Side-chain requirements for a nanobody against a bacterial CHRD domain

A surface that mixes oily and acidic groups poses a chemical problem: a binder must cover the former without stripping the latter of water and leaving them unpaired. The target here, a CHRD domain-containing protein from Bacteroidota, offers such a site, with aromatic and aliphatic side chains lying among carboxylates and exposed backbone. The binder is a nanobody (VHH) of 122 residues. All structures and binding effects described here are computed, and none is measured.

Target sequence: MKKYLRNILILIALVTAVSCEQETLDPITTAAPGGGTLSNYVAYSVDSITGQQTNVHGRVVFWKDNLSRTLVQVSLYNTVADTFHPAFFVEGAIGSGAGMLTELHMIDGNKGELGTNKFFVITDTEYFDTITEKDMHIAIYLSASDNTIVSAGNLGANASPVDQSN

Starting nanobody: QVQLQESGGGLVQAGGSLRLSCAASGTIFRIDSMGWYRQAPGKEREFVATITSDRFTLYADSVKGRFTISRDNAKNTVYLQMNSLKPEDTAVYYCAVLVRLDEETLDVEVYWGQGTQVTVSS

The predicted pose of the binder on its target:
Amino acid sequence: MKKYLRNILILIALVTAVSCEQETLDPITTAAPGGGTLSNYVAYSVDSITGQQTNVHGRVVFWKDNLSRTLVQVSLYNTVADTFHPAFFVEGAIGSGAGMLTELHMIDGNKGELGTNKFFVITDTEYFDTITEKDMHIAIYLSASDNTIVSAGNLGANASPVDQSN
Amino acid sequence: QVQLQESGGGLVQAGGSLRLSCAASGTIFRIDSMGWYRQAPGKEREFVATITSDRFTLYADSVKGRFTISRDNAKNTVYLQMNSLKPEDTAVYYCAVLVRLDEETLDVEVYWGQGTQVTVSS
């Protein structure tokens, strides 16, 4: 009886460990378009929308490359298969009505861009160093034909950066 | 460097229609999103509609089903077809265009039109 209970507890722990690992995103350290390994970053959570079934969530990571460009990486869990999610930086905190600031690349719903080297490139060499002062948020939409917001996150002046695992 | 020319506003009876146009000209490498915002007296500016470079469309809930946004990329022009107009649609309408000026930088700048008045009488 003790042996079976210990084995059951080990199996339960393994399942929970796998589930926890699935909920975290590790930074992708890859060669930047300008060369070099990406190590200098600021990251923010992108959260699911309360009351939505999809539970799309993840992070946006701003990387500074060796040319002082900013590479924007959006990585999401629970994205919708066989669709592309429109994504934008929007002025103000979530719930404002101000204006679109940046049209990001669409997020491939089959993988949520997890484990990819897809970056939106900002060449303004002052952008990275001012990220924490920017009054904006990110909004992720369901599809090109349905403008339901499935994930969002406050950025810059509207949130504290989050730590990423090595 | 980029100029926006808005047109199509005016006075219209409730239930009527208007079509707004906004043409972008100047030094432009690429236009990303084009969209419409509105501001009524004493209110904050509010989002109305946007259309992306890939023709993804977004609408405010208050206009969904009544307004249609479209774009003509050959003319760098965005349109807003406004049907079934209501007195609460009365506002100054502004176009906003996200522009990349230079192929090398790829940075996006936001340009705003001067606004066109839409007045819907009851």

Numbering runs sequentially along each chain and follows no antibody scheme. In the starting model, the nanobody's CDR1 meets target E103, CDR2 lies against a patch around target F88 and Y141, and CDR3 reaches target M100 to T102, T123 and D124. Every mutation is made in the nanobody and compared with the parent sequence, meaning the best design so far.

Trial 1 makes V108->L in CDR3, where the valine only grazes target L101. The variant is predicted to underperform the parent sequence by a wide margin. No reliable pose emerges, so its contacts cannot be read. The position may lack room for a longer side chain, or may favor a β-branched one that keeps the backbone extended.

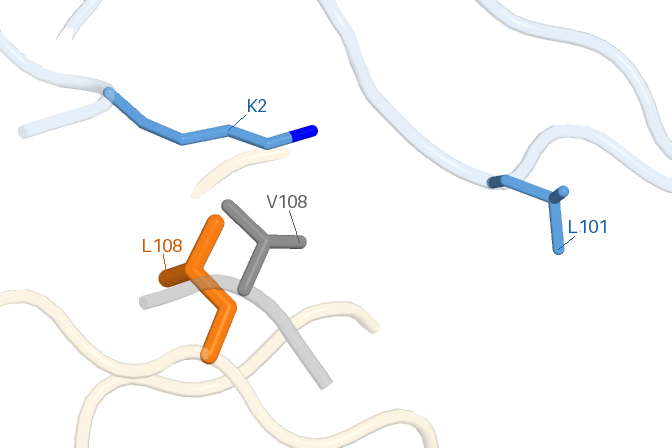
V108->L near target K2 and L101, with the old side chain in gray, the new one in orange and target residues in blue. Each close-up shows one of several predicted models, with close polar atoms joined by dashes; some don't hold up in repeat predictions, and the text doesn't count them.

Trial 2 makes D32->N in CDR1. The aspartate rests against target E103, bringing like charges close together. In this variant, the predicted hold on the target is much weaker, and the complex cannot be modelled with confidence. Removing a repulsion might be expected to help, so the contacts do not explain the loss.

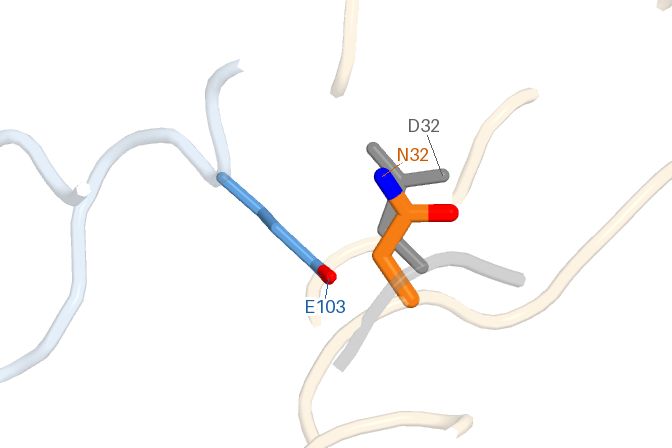
D32->N beside target E103.

Trial 3 makes T52->A in CDR2, where the threonine packs against target F88 and E103. Predicted affinity improves, and the variant becomes the parent sequence. Alanine keeps the contact with the F88 ring and gives up the one with E103. A smaller side chain plausibly relieves crowding around this glutamate, which hydrogen bonds to nanobody S33 and S53.

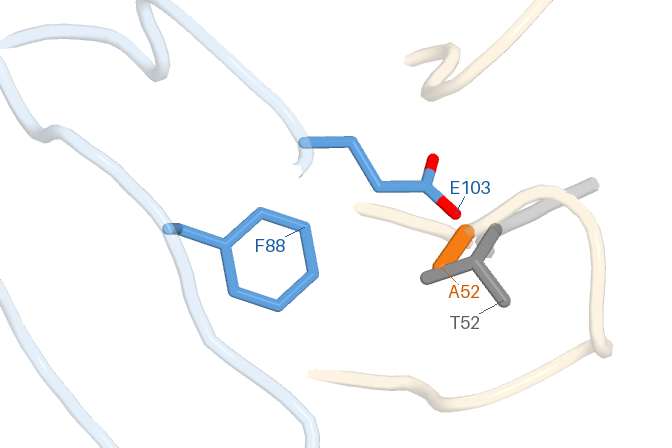
T52->A with target F88 and E103.

Trial 4 makes F29->Y at a CDR1 position with no lasting target contact. What this produces is essentially unaltered predicted binding, and the parent sequence stays. Tyrosine likewise makes no lasting contact, and its added hydroxyl appears to be accommodated without benefit.

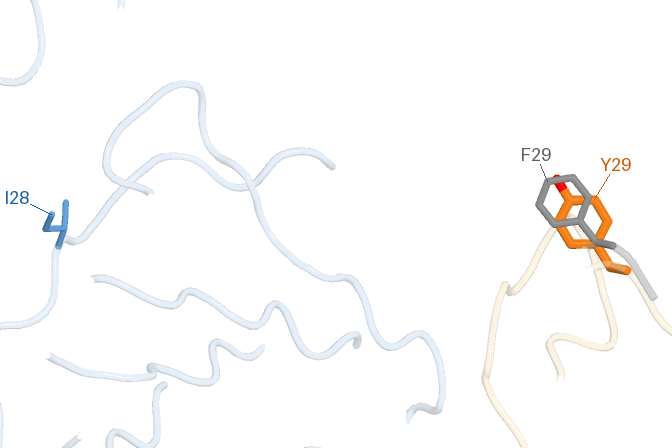
F29->Y, shown with target I28.

Trial 5 makes D107->N in CDR3. The aspartate lies against target T123 and D124, hydrogen bonding to the backbone of both and to the T123 side chain. In a word, the prediction is neutral, and the mutation is not kept. Asparagine preserves the packing and the bonds to the T123 side chain and D124 backbone, losing the bond to the T123 backbone. The negative charge therefore seems dispensable.

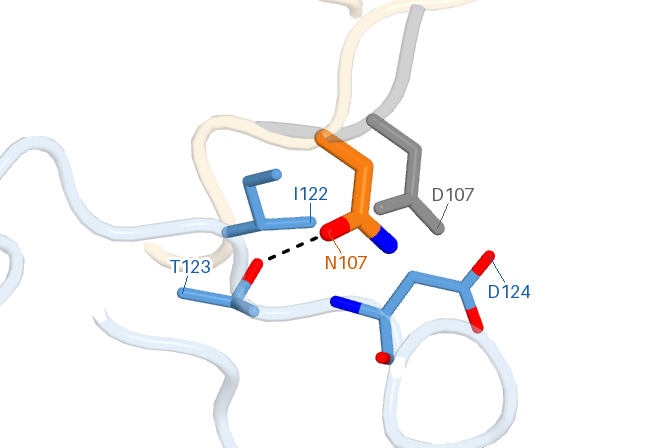
D107->N with target I122, T123 and D124.

Trial 6 makes L58->Y in CDR2, where leucine packs against target Y141 and N147. The variant stands far below the parent sequence in predicted binding and yields no trustworthy pose. A long, rigid phenol probably cannot fit the space that leucine occupies against the Y141 ring.

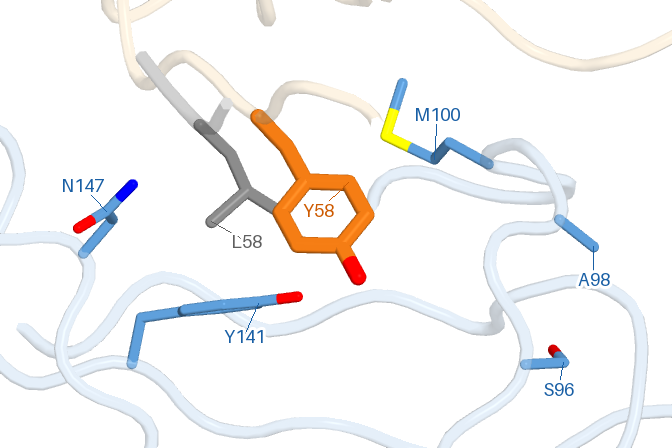
L58->Y among target S96, A98, M100, Y141 and N147.

Trial 7 makes F56->N in CDR2. The phenylalanine nestles among target P86, F88, Y141, S143, A144 and N147. The modelled hold on the target becomes much weaker, with no dependable binding geometry. A small polar amide is presumably a poor substitute for a ring that covers proline and aromatic surfaces.

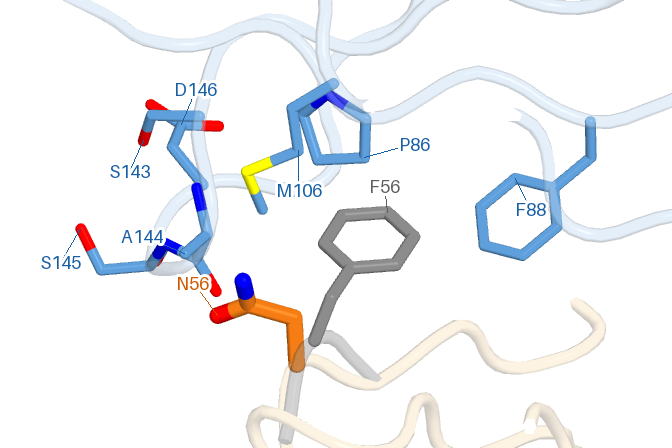
F56->N, with the variant laid onto the earlier design's pose near target P86, F88, M106 and S143 to D146.

Trial 8 makes L98->F in CDR3, where leucine lies along target M100, L101 and T102. Predicted affinity declines sharply, and the placement of the nanobody becomes uncertain. Both residues are hydrophobic, so the likely difficulty is shape: a broad, flat ring may not settle against this stretch as leucine does.

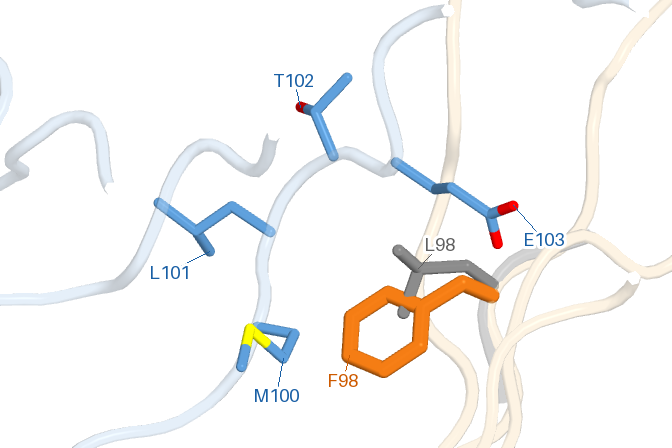
L98->F, with the variant laid onto the earlier design's pose beside target M100 to E103.

Trial 9 makes R30->H in CDR1, where arginine has no persistent contact with the target. The result is weaker predicted binding. Histidine makes no persistent contact either, but the pose shifts and nanobody D107 loses its hydrogen bond to the backbone of target T123. The effect appears indirect, perhaps through loop conformation or the loss of positive charge near an acidic surface.

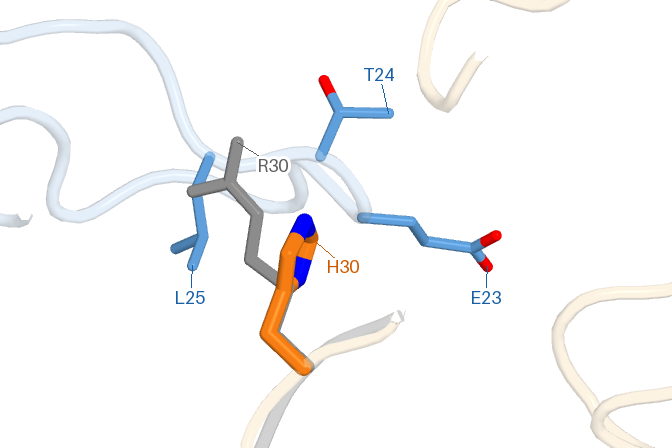
R30->H, with the old binder laid onto the new pose near target E23, T24 and L25.

Trial 10 makes F56->L, returning to the ring held among target P86, F88, Y141, S143, A144 and N147. The prediction is, in short, worse. Leucine no longer reaches S143 or A144, and the pose shifts. Nanobody F47 gains packing against target A98 and G99, and nanobody D54 against A144, while nanobody L58 loses target N147 and nanobody L98 loses target M100 and T102. Leucine seems hydrophobic enough to sustain a complex but too small to hold the original arrangement.

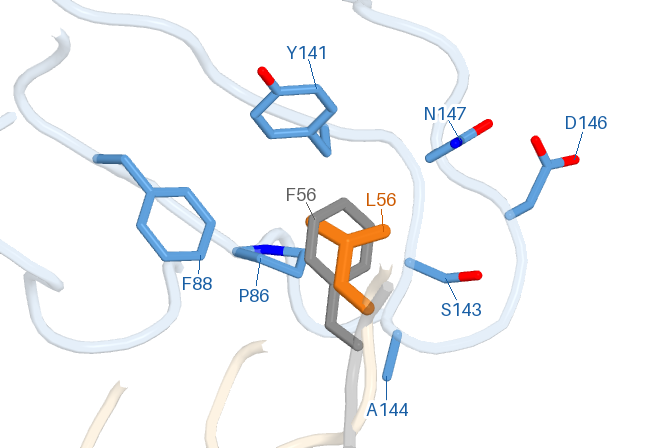
F56->L with target P86, F88, Y141, S143, A144, D146 and N147.

Trial 11 makes F56->Y, adding a hydroxyl to the same ring in its pocket beside target P86, F88 and Y141. The variant is computed to underperform the parent sequence severely, and no convincing pose is found. The pocket may have neither room nor a bonding partner for the hydroxyl. Taken with asparagine and leucine, this suggests a need for both the size of phenylalanine and its nonpolar tip.

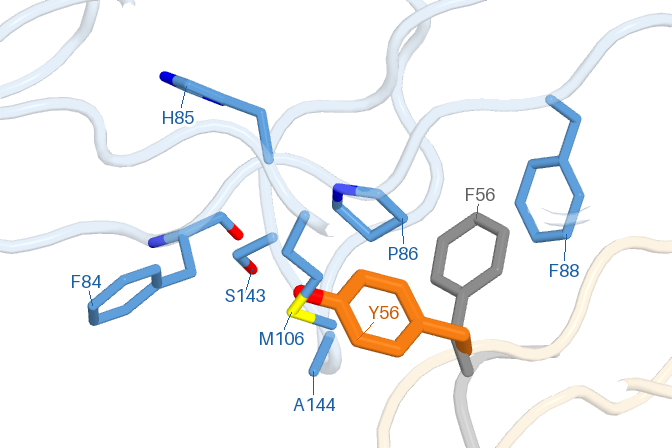
F56->Y, with the variant laid onto the earlier design's pose near target F84, H85, P86, F88, M106, S143 and A144.

Trial 12 makes L98->K, replacing the leucine that covers target M100, L101 and T102. The predicted hold on the target is weaker. The nanobody adopts a different pose, in which lysine forms a salt bridge with target E103 and packs against it and F120. The ion pair apparently fails to repay the loss of the original fit. With the phenylalanine result, this points to a preference for a medium-sized aliphatic residue.

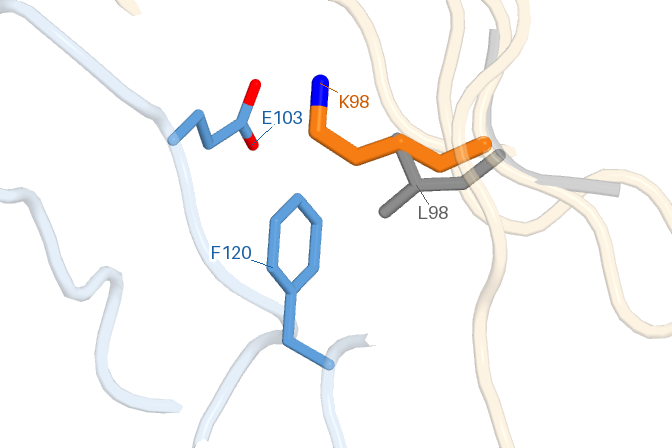
L98->K, with the old binder laid onto the new pose beside target E103 and F120.

Trial 13 makes F29->S, again at the CDR1 residue that lacks a steady target contact. Computed affinity falls far below that of the parent sequence, and the model gives no secure pose. Since tyrosine is tolerated and serine is not, the ring may support the fold of CDR1, a role that interface contacts would not reveal.

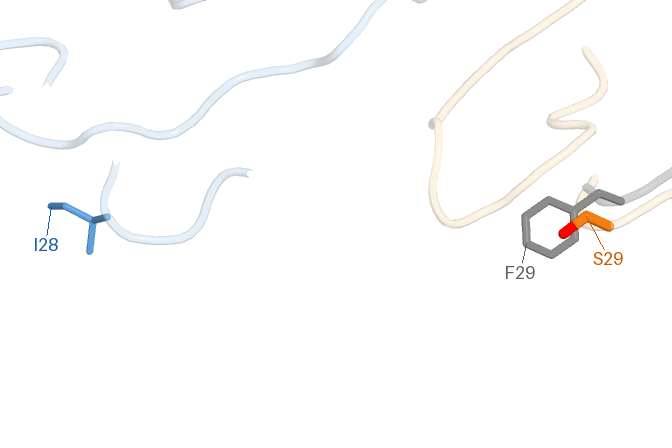
F29->S, shown with target I28.

Trial 14 makes D107->S, shortening the side chain that hydrogen bonds to target T123 and D124. Predicted binding is about the same, and the aspartate is retained. Serine only brushes T123, and nanobody L98 loses its contact with target M100. That these bonds can go at so little cost suggests they contribute little overall, perhaps because water serves the same groups equally well.

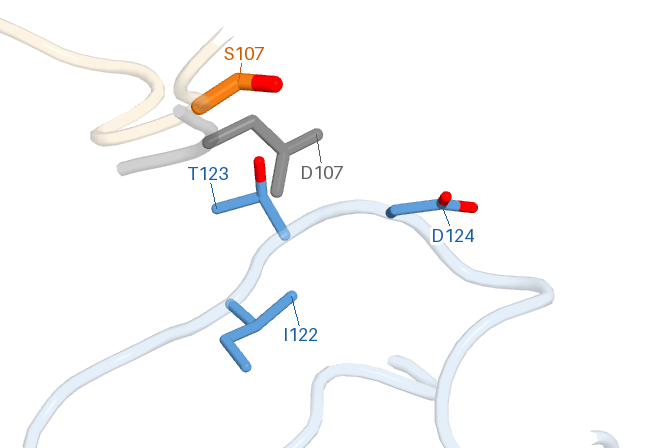
D107->S with target I122, T123 and D124.

Trial 15 makes V108->T at the valine that lightly touches target L101. The prediction can be summed up as better, and this variant, which also carries T52->A, becomes the parent sequence. Threonine touches L101 just as lightly, but neighboring nanobody D107 now packs against target I122. Threonine keeps the size and β-branching that leucine lacks, and its hydroxyl may help to position the loop, although its own contacts do not account for the gain.

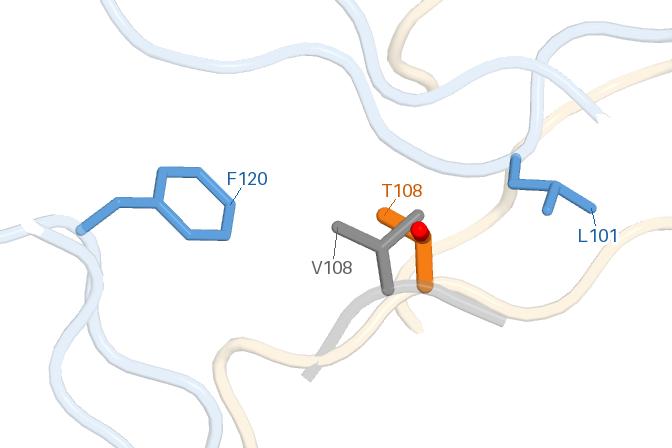
V108->T near target L101 and F120.

Trial 16 makes D32->N in this new background, where the aspartate still sits against the like charge of target E103. The variant is predicted to underperform the parent sequence. This time a pose is obtained, with asparagine scarcely reaching E103. Aspartate is thus preferred in both backgrounds, possibly because it helps to organize the nanobody's own loops.

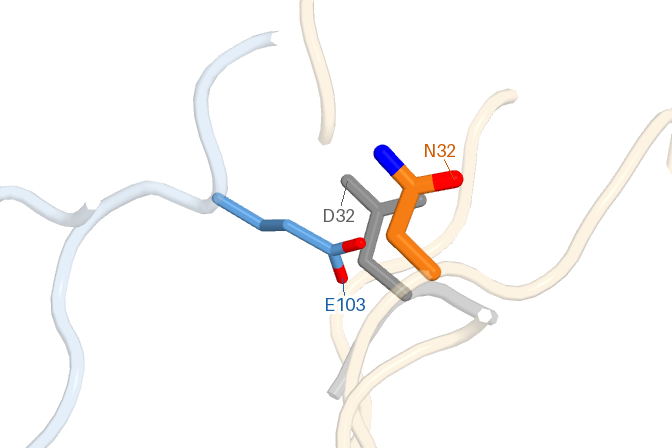
D32->N beside target E103 in the background carrying T52->A and V108->T.

Trial 17 makes V110->I in CDR3, where valine skims target M100 and L101. The expected hold on the target is essentially unchanged, so valine stays. Isoleucine packs more fully against L101, but the light contact with M100 disappears, and the exchange seems to bring no net advantage.

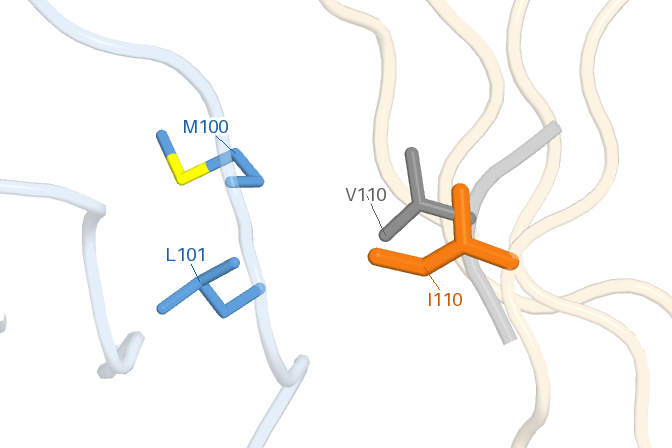
V110->I with target M100 and L101.

Trial 18 makes D102->Y in CDR3, where the aspartate holds no steady contact with the target. Predicted affinity improves greatly, and the mutation is carried forward. Tyrosine itself only grazes target T123. The larger change is at nanobody L106, which gives up packing against target V121 and gains it against T102, L104 and F120. The mutation probably reshapes CDR3 so that this leucine settles into a largely hydrophobic patch, and removing a negative charge near an acidic surface may also help.

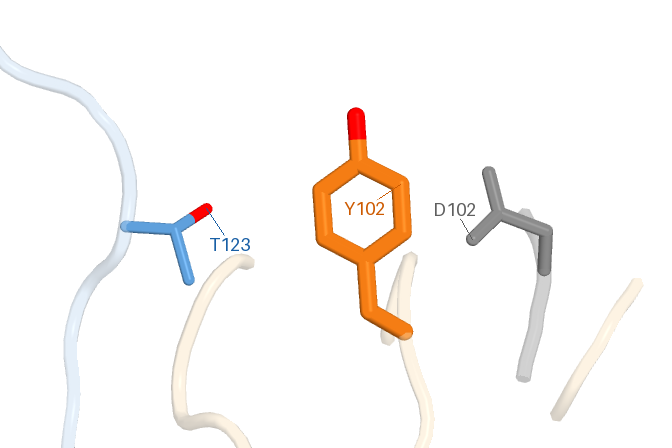
D102->Y, with the old binder laid onto the new pose near target T123.

The best design is T52->A + V108->T + D102->Y. Its interface is modelled with confidence, and its predicted binding is far better than that of the starting nanobody.

Final nanobody: QVQLQESGGGLVQAGGSLRLSCAASGTIFRIDSMGWYRQAPGKEREFVATIASDRFTLYADSVKGRFTISRDNAKNTVYLQMNSLKPEDTAVYYCAVLVRLYEETLDTEVYWGQGTQVTVSS

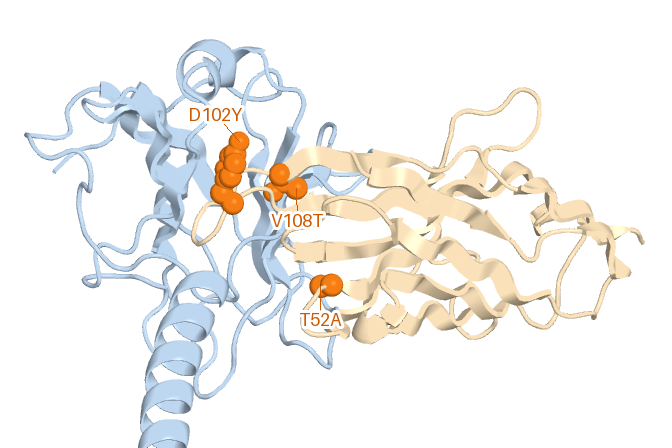
The whole final complex, with the target in pale blue, the nanobody in pale orange and the side chains that differ from the start as orange spheres.

The predictions favor a binder built on closely fitted hydrophobic side chains: F56 in the target pocket formed by P86, F88 and Y141, L58 against target Y141 and N147, and L98 along target M100 to T102. In the final model, nanobody L106 adds packing against target V72, T102, L104, F120 and I122 and pairs its backbone with target V121, while nanobody S33, S53 and R100 hydrogen bond to the side chain or backbone of target E103. These four nanobody positions are not themselves varied, so their importance is inferred from the structure.

Around this core, the predictions favor a small alanine at nanobody position 52, threonine at 108 and tyrosine at 102, the latter two apparently acting through their CDR3 neighbors. Position 107 accepts aspartate, asparagine or serine, and position 110 valine or isoleucine. They disfavor aromatic replacements for L58 or L98, lysine at 98, leucine at 108, and every tested departure from F56. They also favor keeping an aromatic ring at 29, arginine at 30 and aspartate at 32, even though the contacts alone would make these CDR1 residues look expendable.